# Minibinder design review: ribosomal RNA large subunit methyltransferase H

The target is ribosomal RNA large subunit methyltransferase H from Bacteroidota.

Target sequence: MKIHVLMAGKHDSVCTENSVKEYEKRIKHYIPFCLDIIPASKEQNILQYKEKEGIRMLSKLNKSDFLILLDERGDEYTSVQMAGYIQKLQNQNKANIFFVIGGAHGFSEEVYQRADARISLSKLTFPHQLARVIFMEQLYRVFTILKGEKYHH

Starting binder: MTFSEALEQMKDEILEEYRKKGIDSLRESVDRIGRRLLYQIMKEEYRKKHPELSEEEVKERLKEEYAKERDGLYHYFKLWIKEVREEEQ

All structures here are predicted, and every binding outcome is computed from their interfaces rather than measured.

## Helix 3 and the polar contacts of helix 1

Round 1 makes E65Q and L79I in binder helix 3, where Glu65 rests against target Pro127 and Leu79 against target Glu76. Computed binding holds level, and the parent sequence stays. Gln65 keeps the proline contact, suggesting that it needs no charge, while Ile79 meets target Thr78.

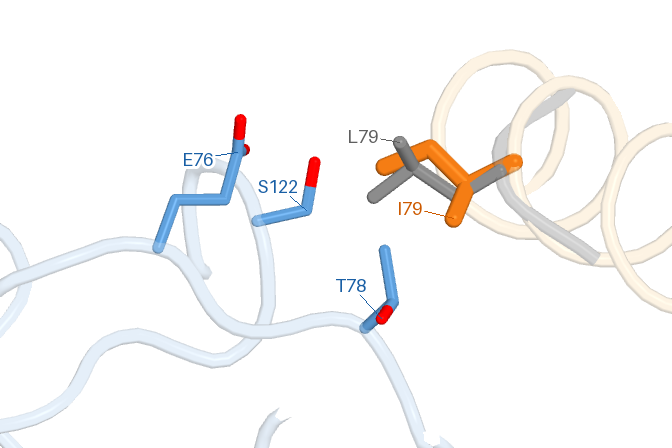
L79I near target Glu76 and Thr78, with the old side chain gray, the new one orange and target residues blue. Dashes in these pictures mark polar contacts in a single prediction; the description keeps to bonds found in a majority of the models.

Round 2 pairs E69F with Y76F. Binder Glu69 lies against target Phe126, Pro127 and Leu130; Tyr76 touches target Ile134 and Gln138 and hydrogen-bonds to Glu137. The variant scores about even with the parent sequence and is set aside. Both phenylalanines preserve the packing, so the lost hydrogen bond may be dispensable or offset elsewhere.

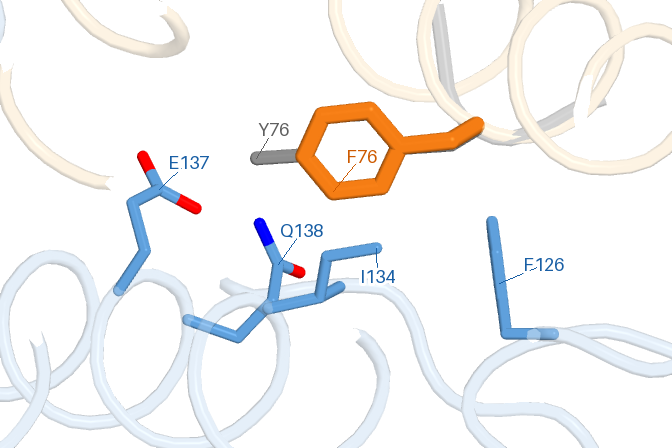
Y76F among target Phe126, Ile134, Glu137 and Gln138.

Round 3 combines E8D, E60K and L79E. In helix 1, Glu8 hydrogen-bonds to target Tyr23 and forms a salt bridge with Arg26; in helix 3, Glu60 has no steady partner and Leu79 touches target Glu76. Computed binding goes up sharply, and all three replacements enter the parent sequence. Asp8 keeps only the salt bridge, Glu79 meets target Thr78, and binder Asp12 gains hydrogen bonding to target Tyr151. The shorter acid may let helix 1 settle better, though no replacement is tested alone.

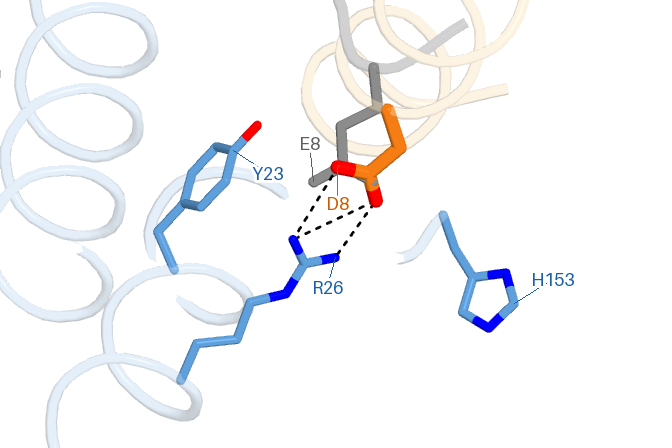
E8D beside target Tyr23, Arg26 and His153.

Round 4 tries G72L and E79I in helix 3, where Gly72 grazes target Leu124 and Glu79 contacts target Thr78. The pair scores far below the parent sequence. Leu72 reaches target His128, Leu130 and Ile134, but the binder shifts, its Asp12 releases target Tyr151, and Ile79 makes little contact. Bulk at position 72 probably forces the move.

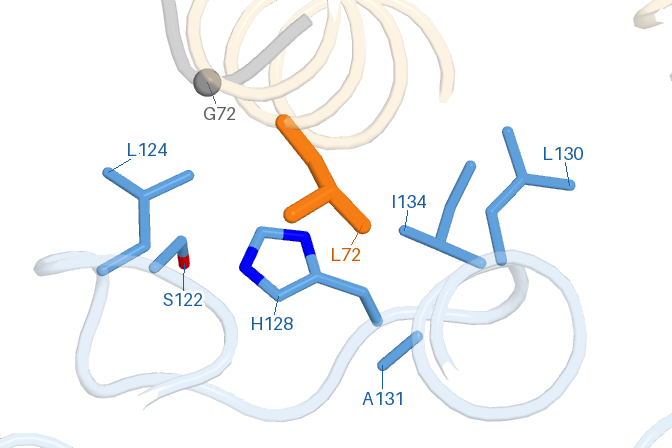
G72L near target His128, Leu130 and Ile134, with the old binder laid onto the new pose.

## Helices 1 and 2 and the target's loops

Round 5 brings K11M and S25E. Binder Lys11 forms a salt bridge with target Glu137 and touches Tyr151, while Ser25 in helix 2 has no lasting contact. Computed binding goes down. Met11 touches both target residues without pairing charges, and binder Asp12 loses its hydrogen bonds to target Tyr151; either loss could contribute.

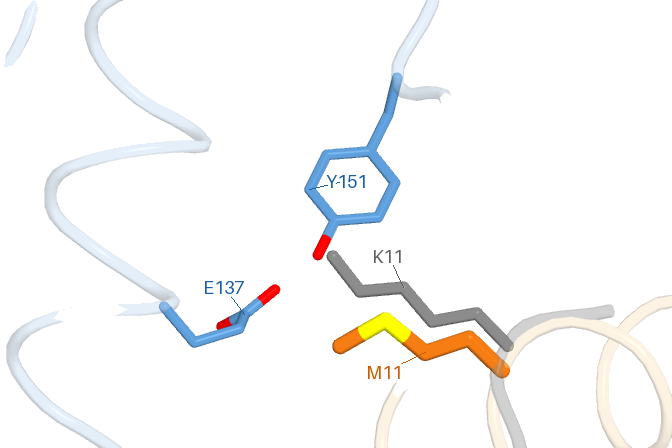
K11M beside target Glu137 and Tyr151.

Round 6 makes L15F, E45L and E65S, one per helix. Leu15 contacts target Tyr151, Glu45 hydrogen-bonds to target Ser13 and touches Cys15, and Glu65 now only brushes target Pro127. The set is predicted to weaken binding greatly. Phe15 and Ser65 have no steady partners, and Leu45 keeps Cys15 but cannot make the hydrogen bond, so the cost may be shared.

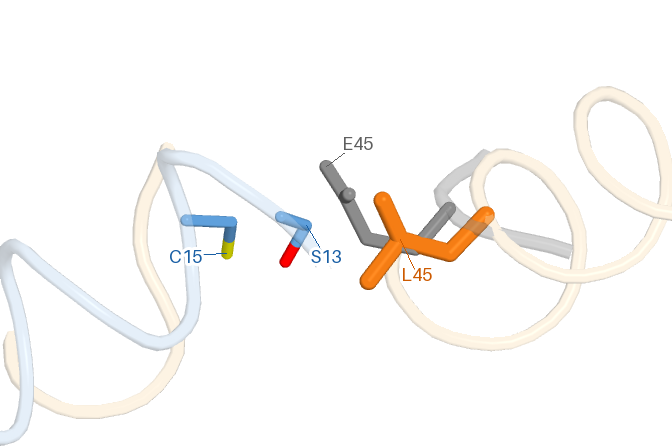
E45L next to target Ser13 and Cys15.

Round 7 tests F3A with E69Q. Binder Phe3 nestles against target Cys15, Leu130 and Val133, its backbone bonding to Ser19. Binder Glu69 now hydrogen-bonds to target Thr125 and the Phe126 backbone. Computed binding goes down steeply. The pose shifts, Ala3 touches target Gln129 and Leu130, and Gln69 retains only Thr125. Removing the ring likely costs helix 1 a hydrophobic anchor.

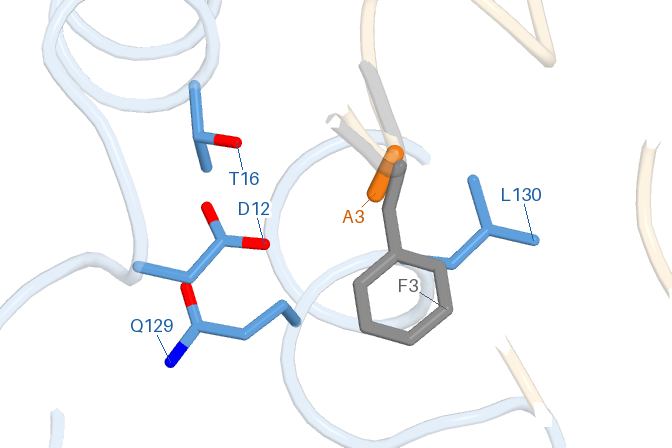
F3A near target Gln129 and Leu130, with the old binder laid onto the new pose.

## The end of helix 3 and target Arg141

Round 8 introduces E69M and E87M. Binder Glu69 engages target Thr125 and Phe126, while Glu87 forms a salt bridge with target Arg141 and hydrogen bonds with Lys150 and Tyr151. This variant scores above the parent sequence and takes its place. Met69 lies across target Phe126, Pro127 and Leu130, and Met87 meets target Gly148 and Glu149. Flexible, nonpolar methionine plausibly suits the Phe126 patch, but phenylalanine covered it in round 2 without a net gain, and Met87 may also contribute.

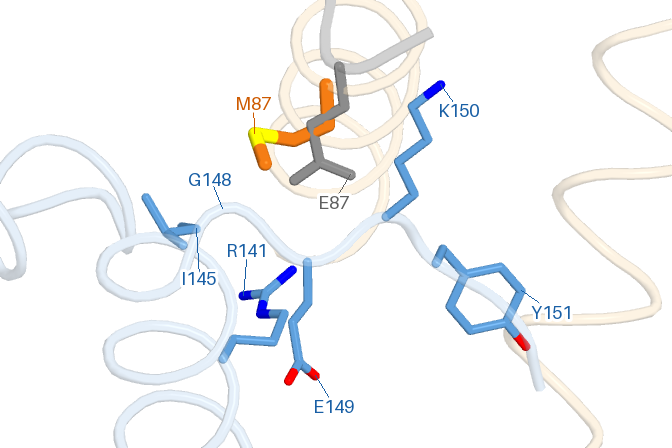
E87M near target Arg141, Gly148, Glu149, Lys150 and Tyr151.

Round 9 couples K11F with E83D. Binder Lys11 still contacts target Glu137 and Tyr151; Glu83 touches target Val80 and pairs with Arg141. Computed binding goes up, and both replacements are carried forward. Asp83 keeps the salt bridge, hydrogen-bonds to target Ser79 and fits against Arg141 and Ile145, whereas Phe11 merely skims target His153. The snugger acid seems the likelier contributor, and the Lys11 salt bridge appears dispensable here.

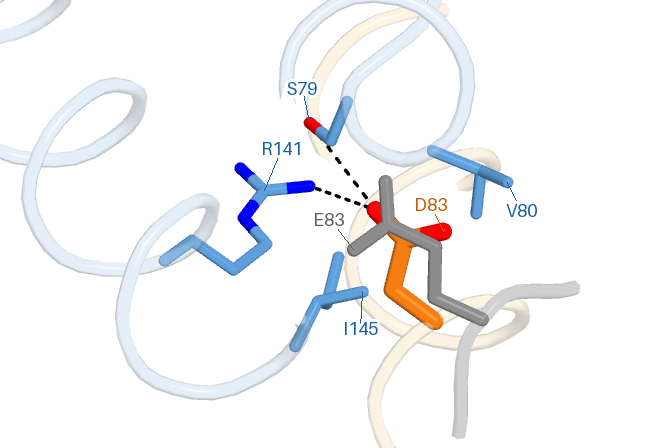
E83D among target Ser79, Val80, Arg141 and Ile145.

## The central surface around target Phe126 and Ile134

Round 10 combines F11Y, E45M and Y76S. Phe11 sits at the edge of target His153, Glu45 engages target Ser13 and Cys15, and Tyr76 contacts target Ile134, Glu137 and Gln138. The result scores far below the parent sequence. The binder cannot be placed reliably, so its contacts are unknown; losing the Tyr76 ring or the Glu45 hydrogen bond could be responsible.

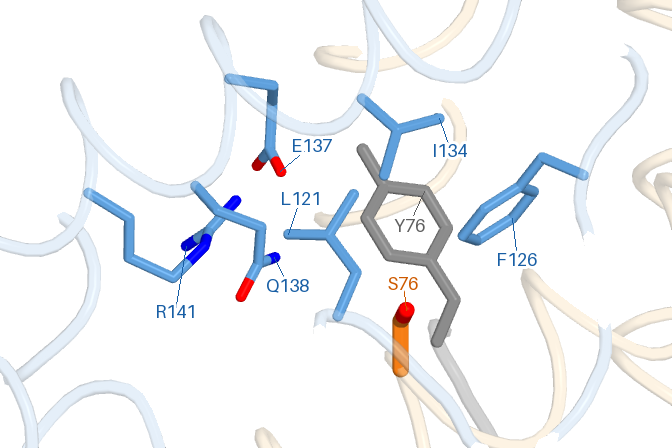
Y76S with target Phe126, Ile134, Glu137 and Gln138.

Round 11 makes E65D and L73M in helix 3, where Glu65 touches target Pro127 and Leu73 touches target Phe126. The pair is predicted to weaken binding substantially. Both contacts survive, and Met73 adds target Ile134. Binder Leu38, Glu79 and Trp80 lose contacts elsewhere, but the local changes do not explain so large a drop.

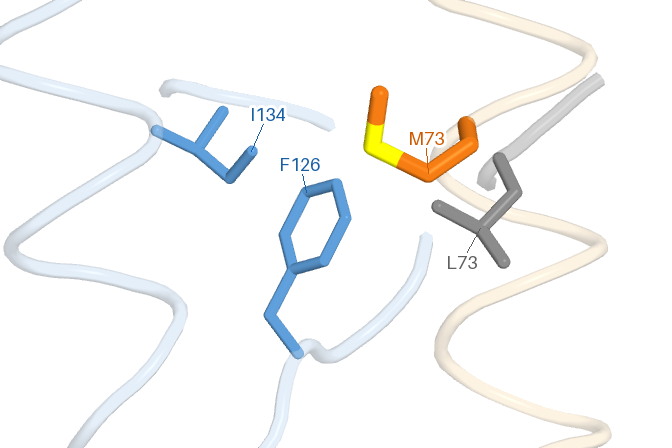
L73M beside target Phe126 and Ile134.

Round 12 tries L7D and M69K. Leu7 in helix 1 lightly contacts target Tyr23, Val133 and Ile134, and Met69 covers the target's Phe126 patch. Computed binding goes far down, and no dependable placement emerges. Both replacements bring charge to largely nonpolar surfaces, where shedding water is probably costly.

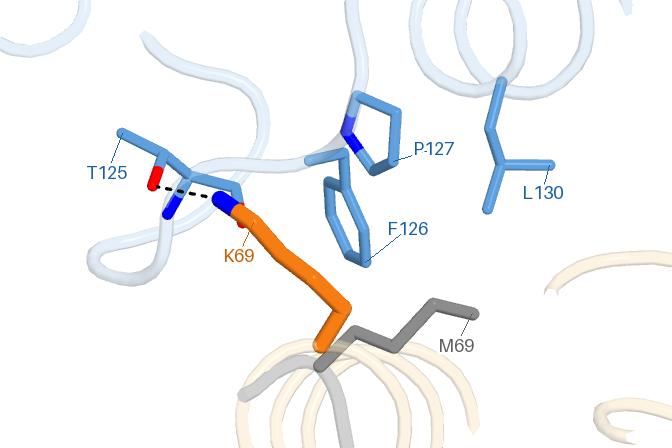
M69K with target Thr125, Phe126, Pro127 and Leu130.

Round 13 pairs K49L with G72A. Lys49 in helix 2 forms a salt bridge with target Asp12, and Gly72 just reaches target Leu124 and Phe126. Computed binding is essentially unchanged, so the parent sequence stays. Leu49 still touches target Asp12, and Ala72 rests on Phe126. A methyl group apparently fits here, and the salt bridge seems nonessential.

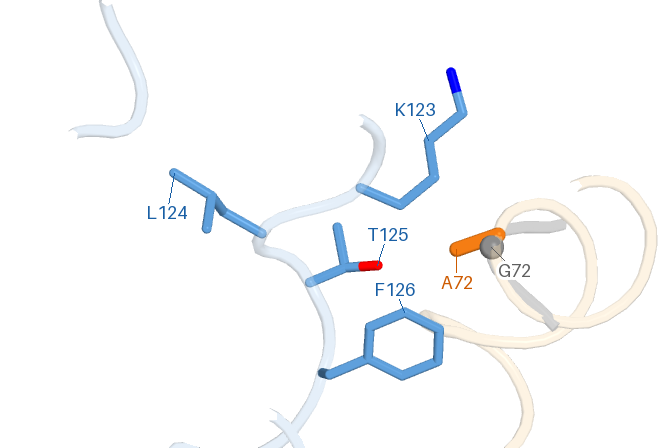
G72A beside target Leu124, Thr125 and Phe126.

## The target's N-terminal region and central loop

Round 14 brings D8E, D12I and K49E. Binder Asp8 pairs with target Arg26 and touches His153, binder Asp12 hydrogen-bonds to that histidine, and Lys49 pairs with target Asp12. The variant scores far below the parent sequence, and its binding mode is uncertain. Glu49 may repel target Asp12, although the longer acid at position 8 or the nonpolar Ile12 could also matter.

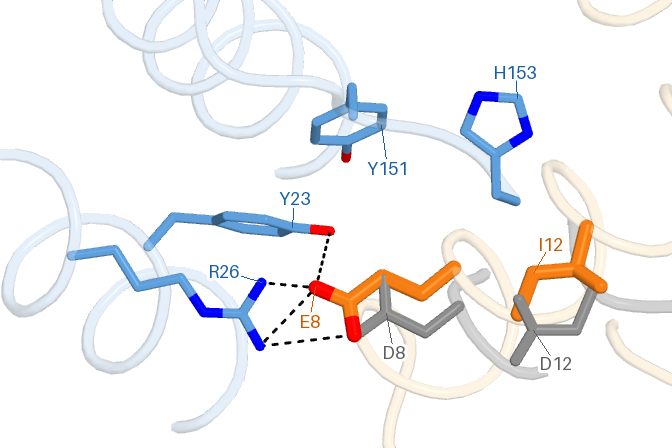
D8E and D12I with target Tyr23, Arg26, Tyr151 and His153.

Round 15 makes E45T, G72I and Y76N. Glu45 contacts target Ser13 and Cys15, Gly72 borders target Leu124 and Phe126, and Tyr76 lies on target Ile134, Glu137 and Gln138. Computed binding goes down heavily, leaving no trustworthy contacts to inspect. Crowding at position 72, the missing ring at 76 and the lost acid at 45 are all plausible causes.

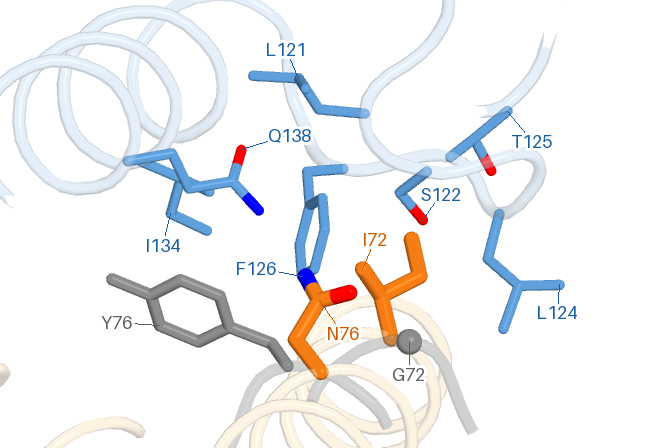
Y76N and G72I near target Leu124, Phe126, Ile134 and Gln138, with the variant laid onto the earlier design's pose.

Round 16 tests F3Y and M69S. Binder Phe3 sits against target Cys15, Leu130 and Val133, and Met69 against target Phe126, Pro127 and Leu130. The pair is predicted to weaken binding. Tyr3 reproduces the phenylalanine's contacts while Ser69 hardly reaches its patch, which points to lost packing at position 69 as the likelier cause.

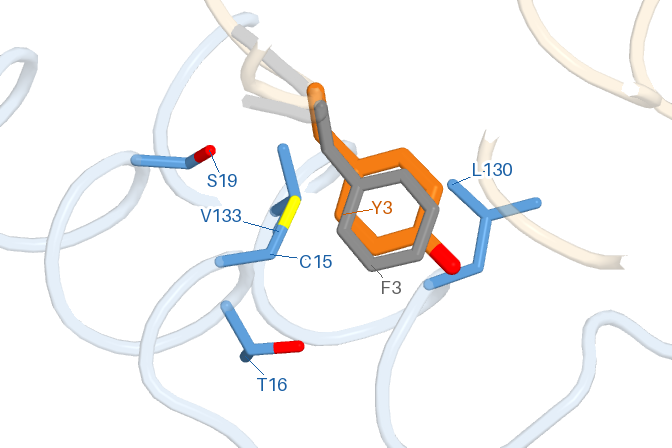
F3Y among target Cys15, Ser19, Leu130 and Val133.

## The whole interface

The best design comes from round 9 and carries E8D, K11F, E60K, E69M, L79E, E83D and E87M. Its computed binding is far above that of the starting binder, and its interface is predicted with confidence.

Final binder: MTFSEALDQMFDEILEEYRKKGIDSLRESVDRIGRRLLYQIMKEEYRKKHPELSEEEVKKRLKEEYAKMRDGLYHYFKEWIKDVREMEQ

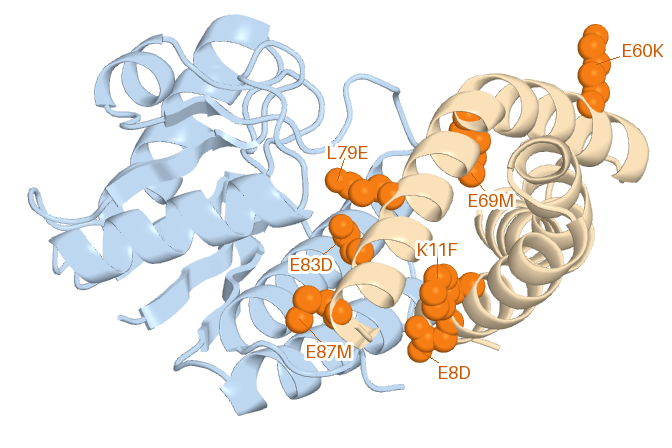
The final complex, with the target pale blue, the binder pale orange and side chains that differ from the start as orange spheres.

The predictions favor a nonpolar center with polar edges, although every preference is inferred from grouped replacements. In the center, they favor an aromatic ring at binder position 3 against target Cys15, Leu130 and Val133, methionine at 69 and leucine at 73 on target Phe126, and another ring at 76 against target Ile134 and Gln138. Position 72 appears to need glycine or alanine.

At the edges, they favor short acids facing arginines: binder Asp8 with target Arg26, and binder Asp83 with target Arg141. Hydrogen bonds from binder Asp12, Glu45 and Glu79 reach target His153, Ser13 and the Ser79 backbone, respectively, while binder Trp80 and Met87 rest on the target's C-terminal region.

The predictions argue against bulk at binder position 72, small side chains at 3, 69 or 76, and shortening the side chain at 65. They also discourage an acid at 7 or 49, lysine at 69, and giving up Glu45.